# A nanobody against ribosome-binding factor A

The target is ribosome-binding factor A from an unclassified Ignavibacteriota bacterium.

Target sequence: MSLRTEKVGSLIKEIIAKPISDLAIQAKAGMATVTSVVIAPDLQLAKVNVSCFAGRTKPEDFIKFLDSNKFIIKDVIAKEARLRFIPEIKFYLDDTLDQMDKIQDILDKNKSK

Starting nanobody, numbered sequentially along the chain: QVQLQESGGGLVQAGDSLRLSCTTSGSPFSYFTMGWFRQAPGEEREFGASITTIGTTNYADSVKGRFTISRDNAKNTVYLQMNSLKAEDTAVYYCAATISPLDTRVSKYLYWGQGTQVTVSS

Predicted complex (target, then binder):
């Protein structure tokens, strides 16, 4: 990953953090965090990883909501960033915390037995 | 992608009332805090009123008590009821949309209508 893609990724992450948190609240998806933004080497695609928890909306459904409405996030980036071209955006679920909790639950149940 | 269309502007006398409407298209209206801004000749665009997705309202001090913002999510429409109009209310009124419900700054509103003229004569 080049220095330029790292700078663009960090900029996008900073800009979209609050907008995505605001959309999560409105979509009843609880607390959402942008965990990483990875820019493709040709600067045409941004992979945005999002975690969320404590909402009534399933995290997977919130990701579908973001993908269906990604033009809103692109418009925020365009307004706040000084980029000549805004990369295409794809959202992915980061469920690392949920997987760690699930493993701990299995371990706790096995320990009780 | 999101389009806003204002209507209801015109010429009225001081003390009169006027209702502005703004219809949205191109994305679910329910995602946006809606706002009304205004711009008098030679002035910068200023915040007037906003209404969140759940109906919480906010008003600039200059219009509080005289203006009422409301929304009808089924019709994708936001309204501004303007009562007790004064000459200083003369301006172009703009409908705008944002996802940042507490922010009143012009720079945080993503989508804008073309504006409707309101003129209040003495």
């Amino acid at each position: 990953m080049s220095l330029r893609t790292e700078k663009v990724g960090s900029l996008i992450k900073e800009i979209i953090a609050k907008p995505i948190s605001d959309l999560a609240i409105q979509a009843k998806a609880g607390m959402a965090t942008v965990t990483s933004v990875v820019i493709a080497p040709d600067l045409q695609l941004a992979k945005v990883n999002v975690s969320c928890f404590a909402g009534r909306t399933k995290p997977e459904d919130f990701i579908k909501f973001l993908d269906s409405n990604k033009f809103i996030i692109k418009d925020v980036i365009a307004k706040e960033a000084r980029l000549r071209f805004i990369p295409e955006i794809k959202f992915y679920l980061d469920d690392t915390l949920d997987q760690m909790d699930k493993i701990q639950d299995i371990l706790d149940k096995n320990k009780s037995k | 992608q999101v389009q806003l269309q204002e209507s209801g502007g015109g010429l009225v006398q001081a003390g009169d009332s006027l209702r502005l409407s703004c219809t949205t298209s191109g994305s679910p209206f329910s995602y946006f805090t809606m706002g009304w801004f205004r711009q008098a000749p030679g002035e910068e665009r200023e915040f007037g009123a906003s209404i969140t997705t759940i109906g919480t309202t906010n008003y600039a001090d200059s219009v509080k008590g005289r203006f009422t913002i409301s929304r009808d999510n089924a019709k994708n429409t936001v309204y501004l009821q303007m009562n007790s109009l004064k000459a200083e209310d003369t301006a172009v009124y703009y409908c705008a949309a944002t996802i940042s419900p507490l922010d009143t700054r012009v720079s945080k509103y993503l989508y804008w209508g073309q504006g409707t003229q309101v003129t209040v004569s003495s």

All structures here are computed, and the effect of each substitution is inferred from them rather than measured.

## CDR1 and the CDR3 loop

What P28K+Y31K is predicted to do to binding, relative to the starting design, is reduce it. In CDR1, Tyr31 rests against the target's Phe65, while Pro28 grazes its Asn69. With two lysines, no reliable binding pose emerges. Charge beside an aromatic ring may be unwelcome, but either substitution could be responsible.

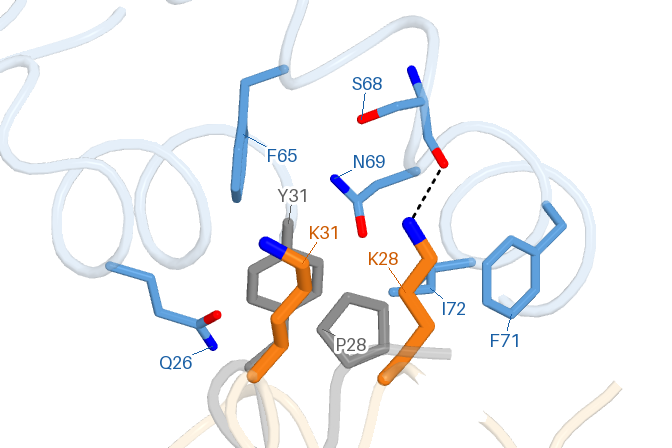
P28K+Y31K near target Phe65 and Asn69, with old side chains in gray, new ones in orange and target residues in blue. Throughout, dashed lines are the polar contacts of just the one model drawn; some don't hold up in repeat predictions, and the text doesn't count them.

If K108H is tested, it should come out behind the starting design. Lys108 in CDR3 forms a salt bridge with the target's Glu80. Histidine is shorter and mostly uncharged, so it probably cannot keep that pairing, and the pose becomes uncertain.

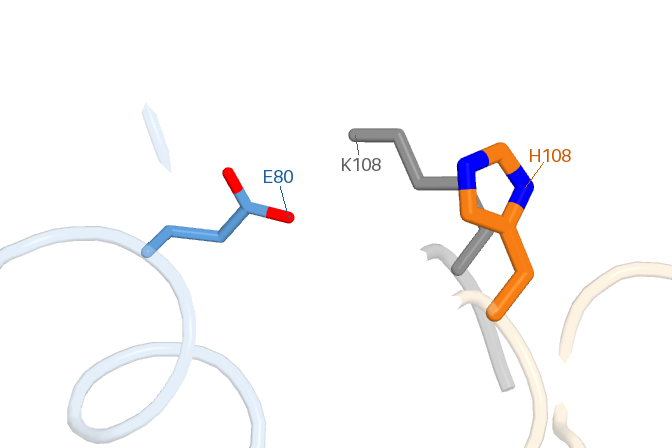
K108H beside target Glu80.

When I99Q+Y109Q is applied, contact with the target should weaken sharply. In CDR3, Ile99 sits against the target's Pro19, Leu23 and Ile72, and its backbone hydrogen-bonds to target Gln26. Tyr109 only brushes target Lys79. The variant has no dependable pose. A polar amide on that hydrophobic patch is the likelier culprit, though the pair is not separated.

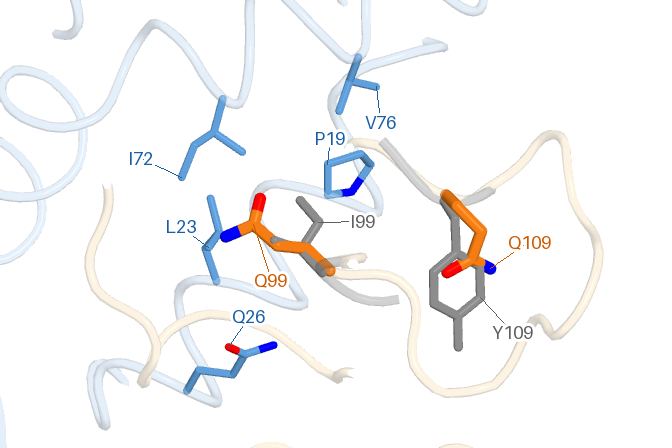
I99Q+Y109Q laid onto the earlier pose, near target Pro19, Leu23 and Ile72.

The binder is altered by S30D+Y111F, and its predicted grip loosens greatly. Ser30 in CDR1 has no steady partner, whereas Tyr111 in CDR3 lies against the target's Asp75 and hydrogen-bonds to it. Phenylalanine lacks the hydroxyl for that bond, but this design, which finds no convincing pose, cannot rule out harm from the new aspartate.

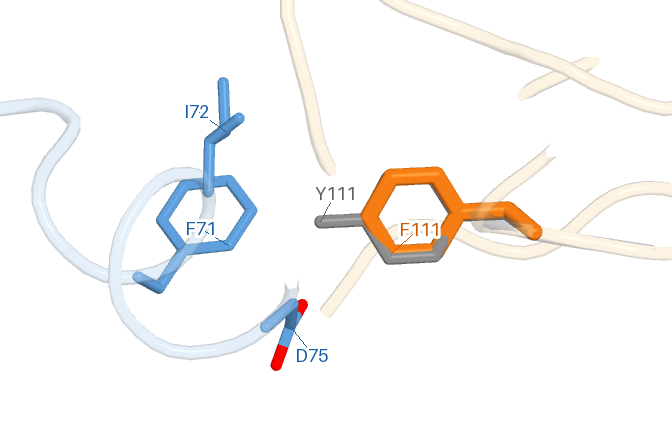
Y111F laid onto the earlier pose, near target Asp75.

Introduced into the starting design, S27W+I99K is expected to impair binding severely. Ser27 in CDR1 lightly touches the target's Asn69, Phe71 and Ile72, and tryptophan adds much bulk there. Lys99 would bring a charge to the hydrophobic patch that isoleucine covers. Either could explain why the complex cannot be modelled reliably.

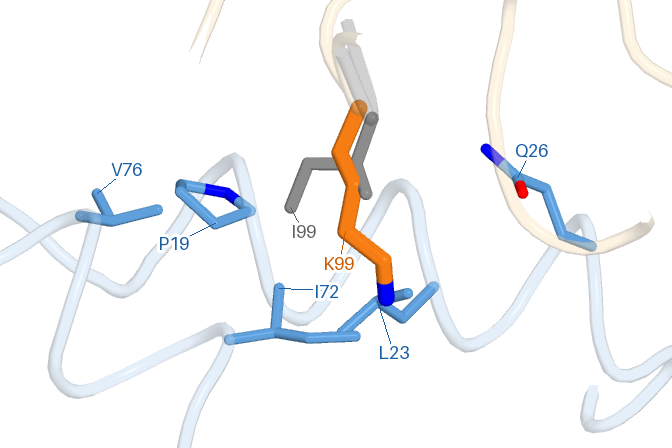
I99K laid onto the earlier pose, near target Pro19, Leu23 and Ile72.

## Around the target's Gln26 and Lys79

The P101I variant's predicted affinity is higher than the starting design's. Pro101 in CDR3 only skims the target's Asp22 and Gln26, but isoleucine settles against both and reaches Ile25, probably burying more surface. The binder's Pro28 also gains packing with target Asn69, and its Thr53 a hydrogen bond to Gln26. This becomes the best design so far.

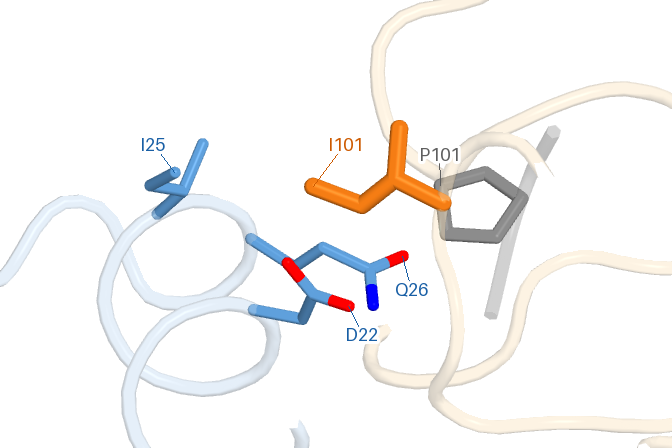
P101I against target Asp22, Ile25 and Gln26.

Relative to that design, Y31F+I101P is predicted to reduce binding. Phe31 keeps the target's Phe65, gives up Ala27 and gains a backbone hydrogen bond to Gln26. The restored Pro101 packs against target Asp22 alone, and the binder's Ile99 loses its backbone bond to Gln26. Undoing P101I plausibly explains the decline, leaving the effect of Phe31 unclear.

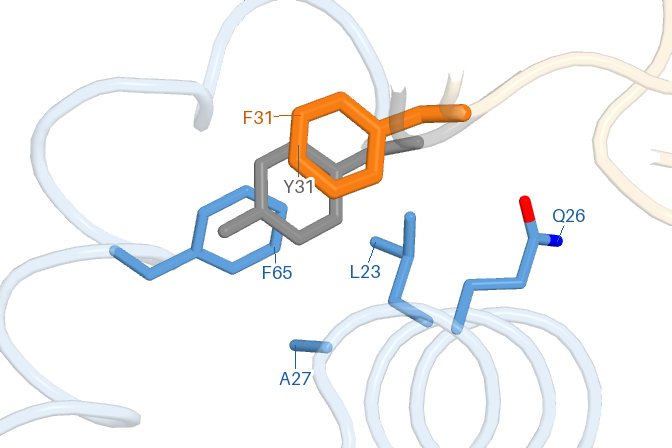
Y31F near target Leu23, Gln26, Ala27 and Phe65.

If S107P is tested, it should fall far behind the best design so far. Ser107 in CDR3 scarcely meets the target's Lys79, so lost contact does little to explain why no trustworthy pose remains. Proline restricts the backbone and removes its amide hydrogen, which may distort the loop.

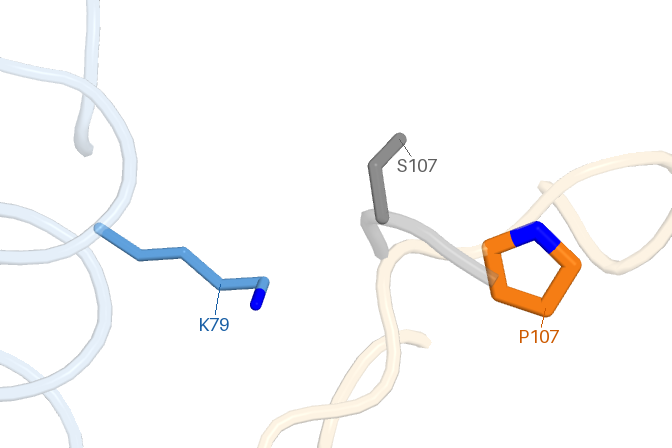
S107P laid onto the earlier pose, beside target Lys79.

When I101S+L110V is applied, the modelled interaction weakens greatly and the pose is left in doubt. Both substitutions shrink hydrophobic CDR3 side chains: Ile101 covers the target's Asp22, Ile25 and Gln26, and Leu110 leans on its Val76. Serine and valine may fall short of these surfaces, in shares this design cannot distinguish.

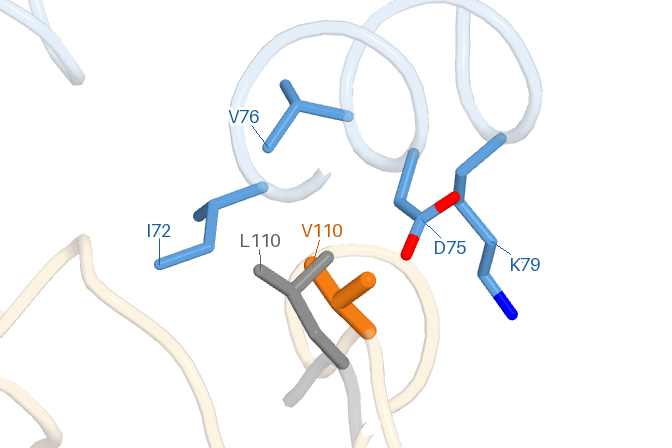
L110V near target Val76 and Ile72.

With I99W+K108G, the binder's computed grip is much looser. Tryptophan is hydrophobic but may be too large for Ile99's place among the target's Pro19, Leu23 and Ile72, while glycine cannot form Lys108's salt bridge to target Glu80. No credible pose results, and neither change can be blamed alone.

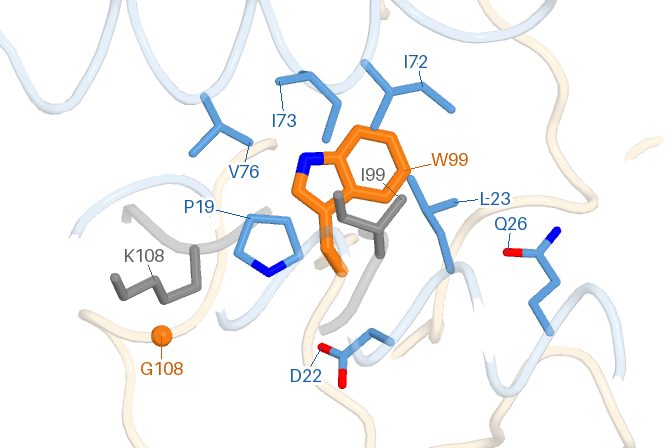
I99W+K108G, with target Pro19, Leu23, Ile72 and Val76.

Introduced on its own into the best design so far, Y111F is predicted to impair binding severely. Removing just the hydroxyl leaves the pose unresolved, which suggests that the hydrogen bond to the target's Asp75 is an anchor. It may also account for the earlier S30D+Y111F result.

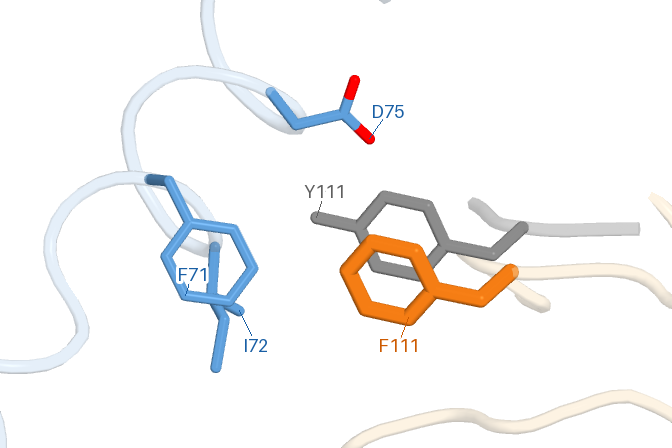
Y111F near target Asp75, Phe71 and Ile72.

The Y31V+T53N variant's affinity is expected to exceed that of the best design so far. Tyr31 contacts the target's Ala27 and Phe65. The smaller valine keeps Phe65, packs against Leu23 and forms a backbone hydrogen bond to Gln26. In CDR2, Thr53 packs against and hydrogen-bonds to target Gln26, and Asn53 keeps the packing while bonding to that residue's backbone. A closer fit around Gln26 may be their joint effect, and both are carried forward.

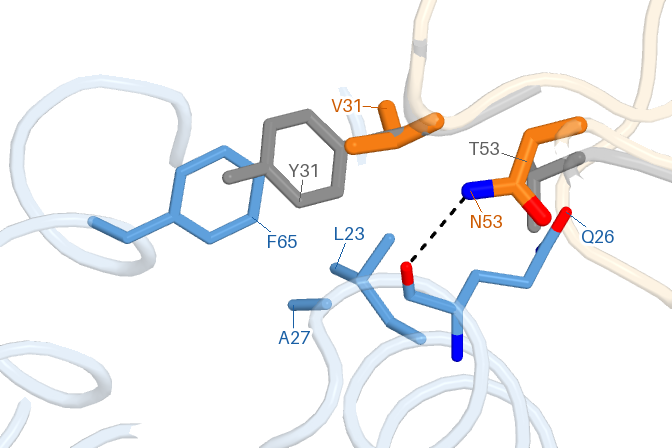
Y31V+T53N near target Leu23, Gln26, Ala27 and Phe65.

What L102G+S107E does to binding, by prediction, is improve it further. Neither leucine nor glycine at CDR3 position 102 touches the target steadily. Glu107 turns serine's faint contact with target Lys79 into a hydrogen bond made through the binder's backbone. Its negative charge may suit the nearby lysine, although no salt bridge appears, and glycine may ease the loop's shape. The pair is kept, with the credit undivided.

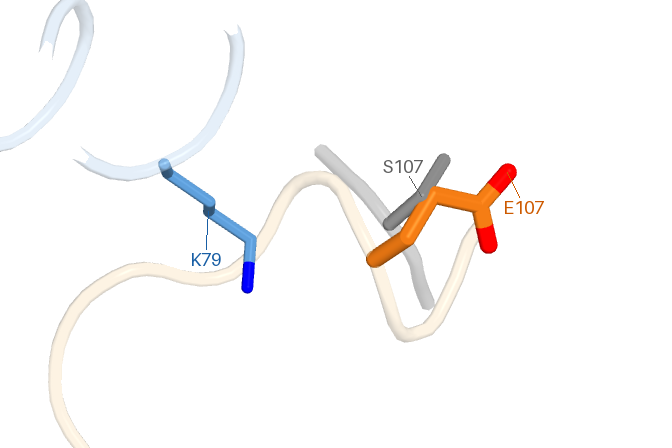
S107E beside target Lys79.

## Side-chain fit in CDR3 and CDR1

If I101V is tested, it should trail the best design so far. Valine, one carbon smaller, still meets the target's Asp22 and Gln26, but loses Ile25 and the backbone hydrogen bond that Ile101 now makes to Asp22. The binder's Val31 and Asn53 also stop packing against Gln26. Isoleucine's extra reach seems to help seat the neighboring loops too.

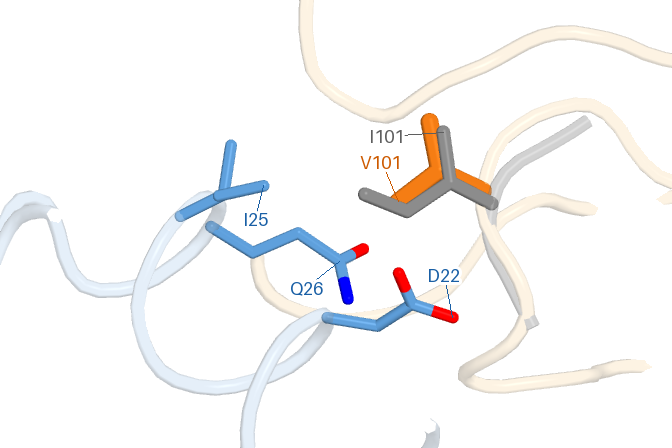
I101V against target Asp22, Ile25 and Gln26.

When V31L is applied, binding should weaken. Leucine retains the target's Phe65 and the backbone hydrogen bond to Gln26, but loses valine's packing against Leu23 and Gln26. The binder's Pro28 parts from target Phe65 and Asn69, and its Asn53 no longer packs against Gln26. The longer side chain may nudge CDR1 out of place.

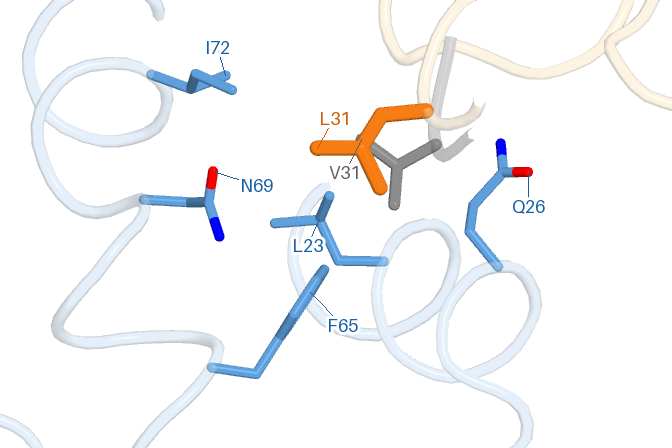
V31L near target Leu23, Gln26 and Phe65.

The binder is altered by S27L, and its predicted grip tightens. Ser27 has no steady contact at this stage, and leucine just brushes the target's Phe71. A nonpolar group suits that ring, but so light a touch does not fully explain the gain. The substitution is carried forward.

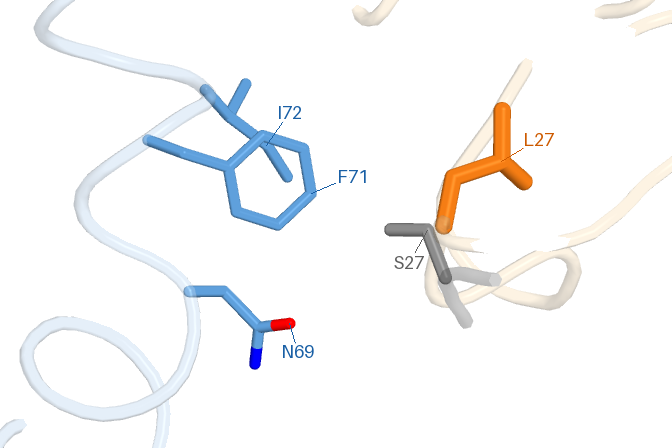
S27L near target Asn69, Phe71 and Ile72.

Introduced alongside Leu27, V31L is expected to impair binding relative to the best design so far. Leucine keeps packing against the target's Gln26 and Phe65, but loses Leu23, Ala27 and the backbone hydrogen bond. The binder's Asn53 gains a hydrogen bond to Gln26, yet its Val2 leaves target Phe71 and its Pro28 again leaves Phe65 and Asn69. Compact valine appears to fit better in both settings.

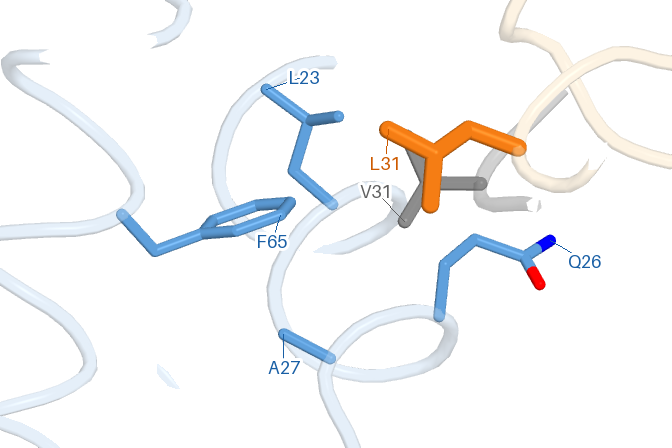
V31L near target Leu23, Gln26, Ala27 and Phe65.

## The whole interface

The best design overall carries S27L+Y31V+T53N+P101I+L102G+S107E. It is predicted to bind far better than the starting nanobody, with a confidently modelled interface.

Its sequence: QVQLQESGGGLVQAGDSLRLSCTTSGLPFSVFTMGWFRQAPGEEREFGASITNIGTTNYADSVKGRFTISRDNAKNTVYLQMNSLKAEDTAVYYCAATISIGDTRVEKYLYWGQGTQVTVSS

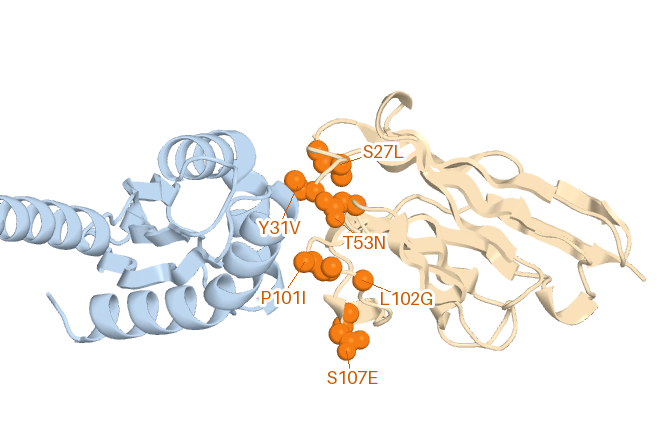
The final complex, with the target in pale blue, the binder in pale orange and the substituted side chains as orange spheres.

The predictions favor well-fitted hydrophobic side chains on this target's helices. The binder's Ile99 covers target Pro19, Leu23 and Ile72, and its Ile101 spans Asp22 to Ile25 and Gln26. Its Val31 fits among target Leu23, Gln26, Ala27 and Phe65. Around them, binder Pro28 and Phe32 meet target Ile72, Leu110 meets Val76, and framework Val2 meets Phe71, with Leu27 nearby.

The favored polar contacts are specific. Target Asp75 calls for the hydroxyl of binder Tyr111. Target Gln26 hydrogen-bonds with binder Asn53 and the backbones of Val31 and Ile99, and target Lys79 with the backbone of Glu107. Lys108 is worth keeping over histidine, although its salt bridge to target Glu80 is not among the final contacts.

The predictions argue against phenylalanine at binder position 111, proline at 107, leucine at 31, and valine or proline at 101. Polar, charged or bulky residues at 99 also look unfavorable, though each was tried only alongside another substitution.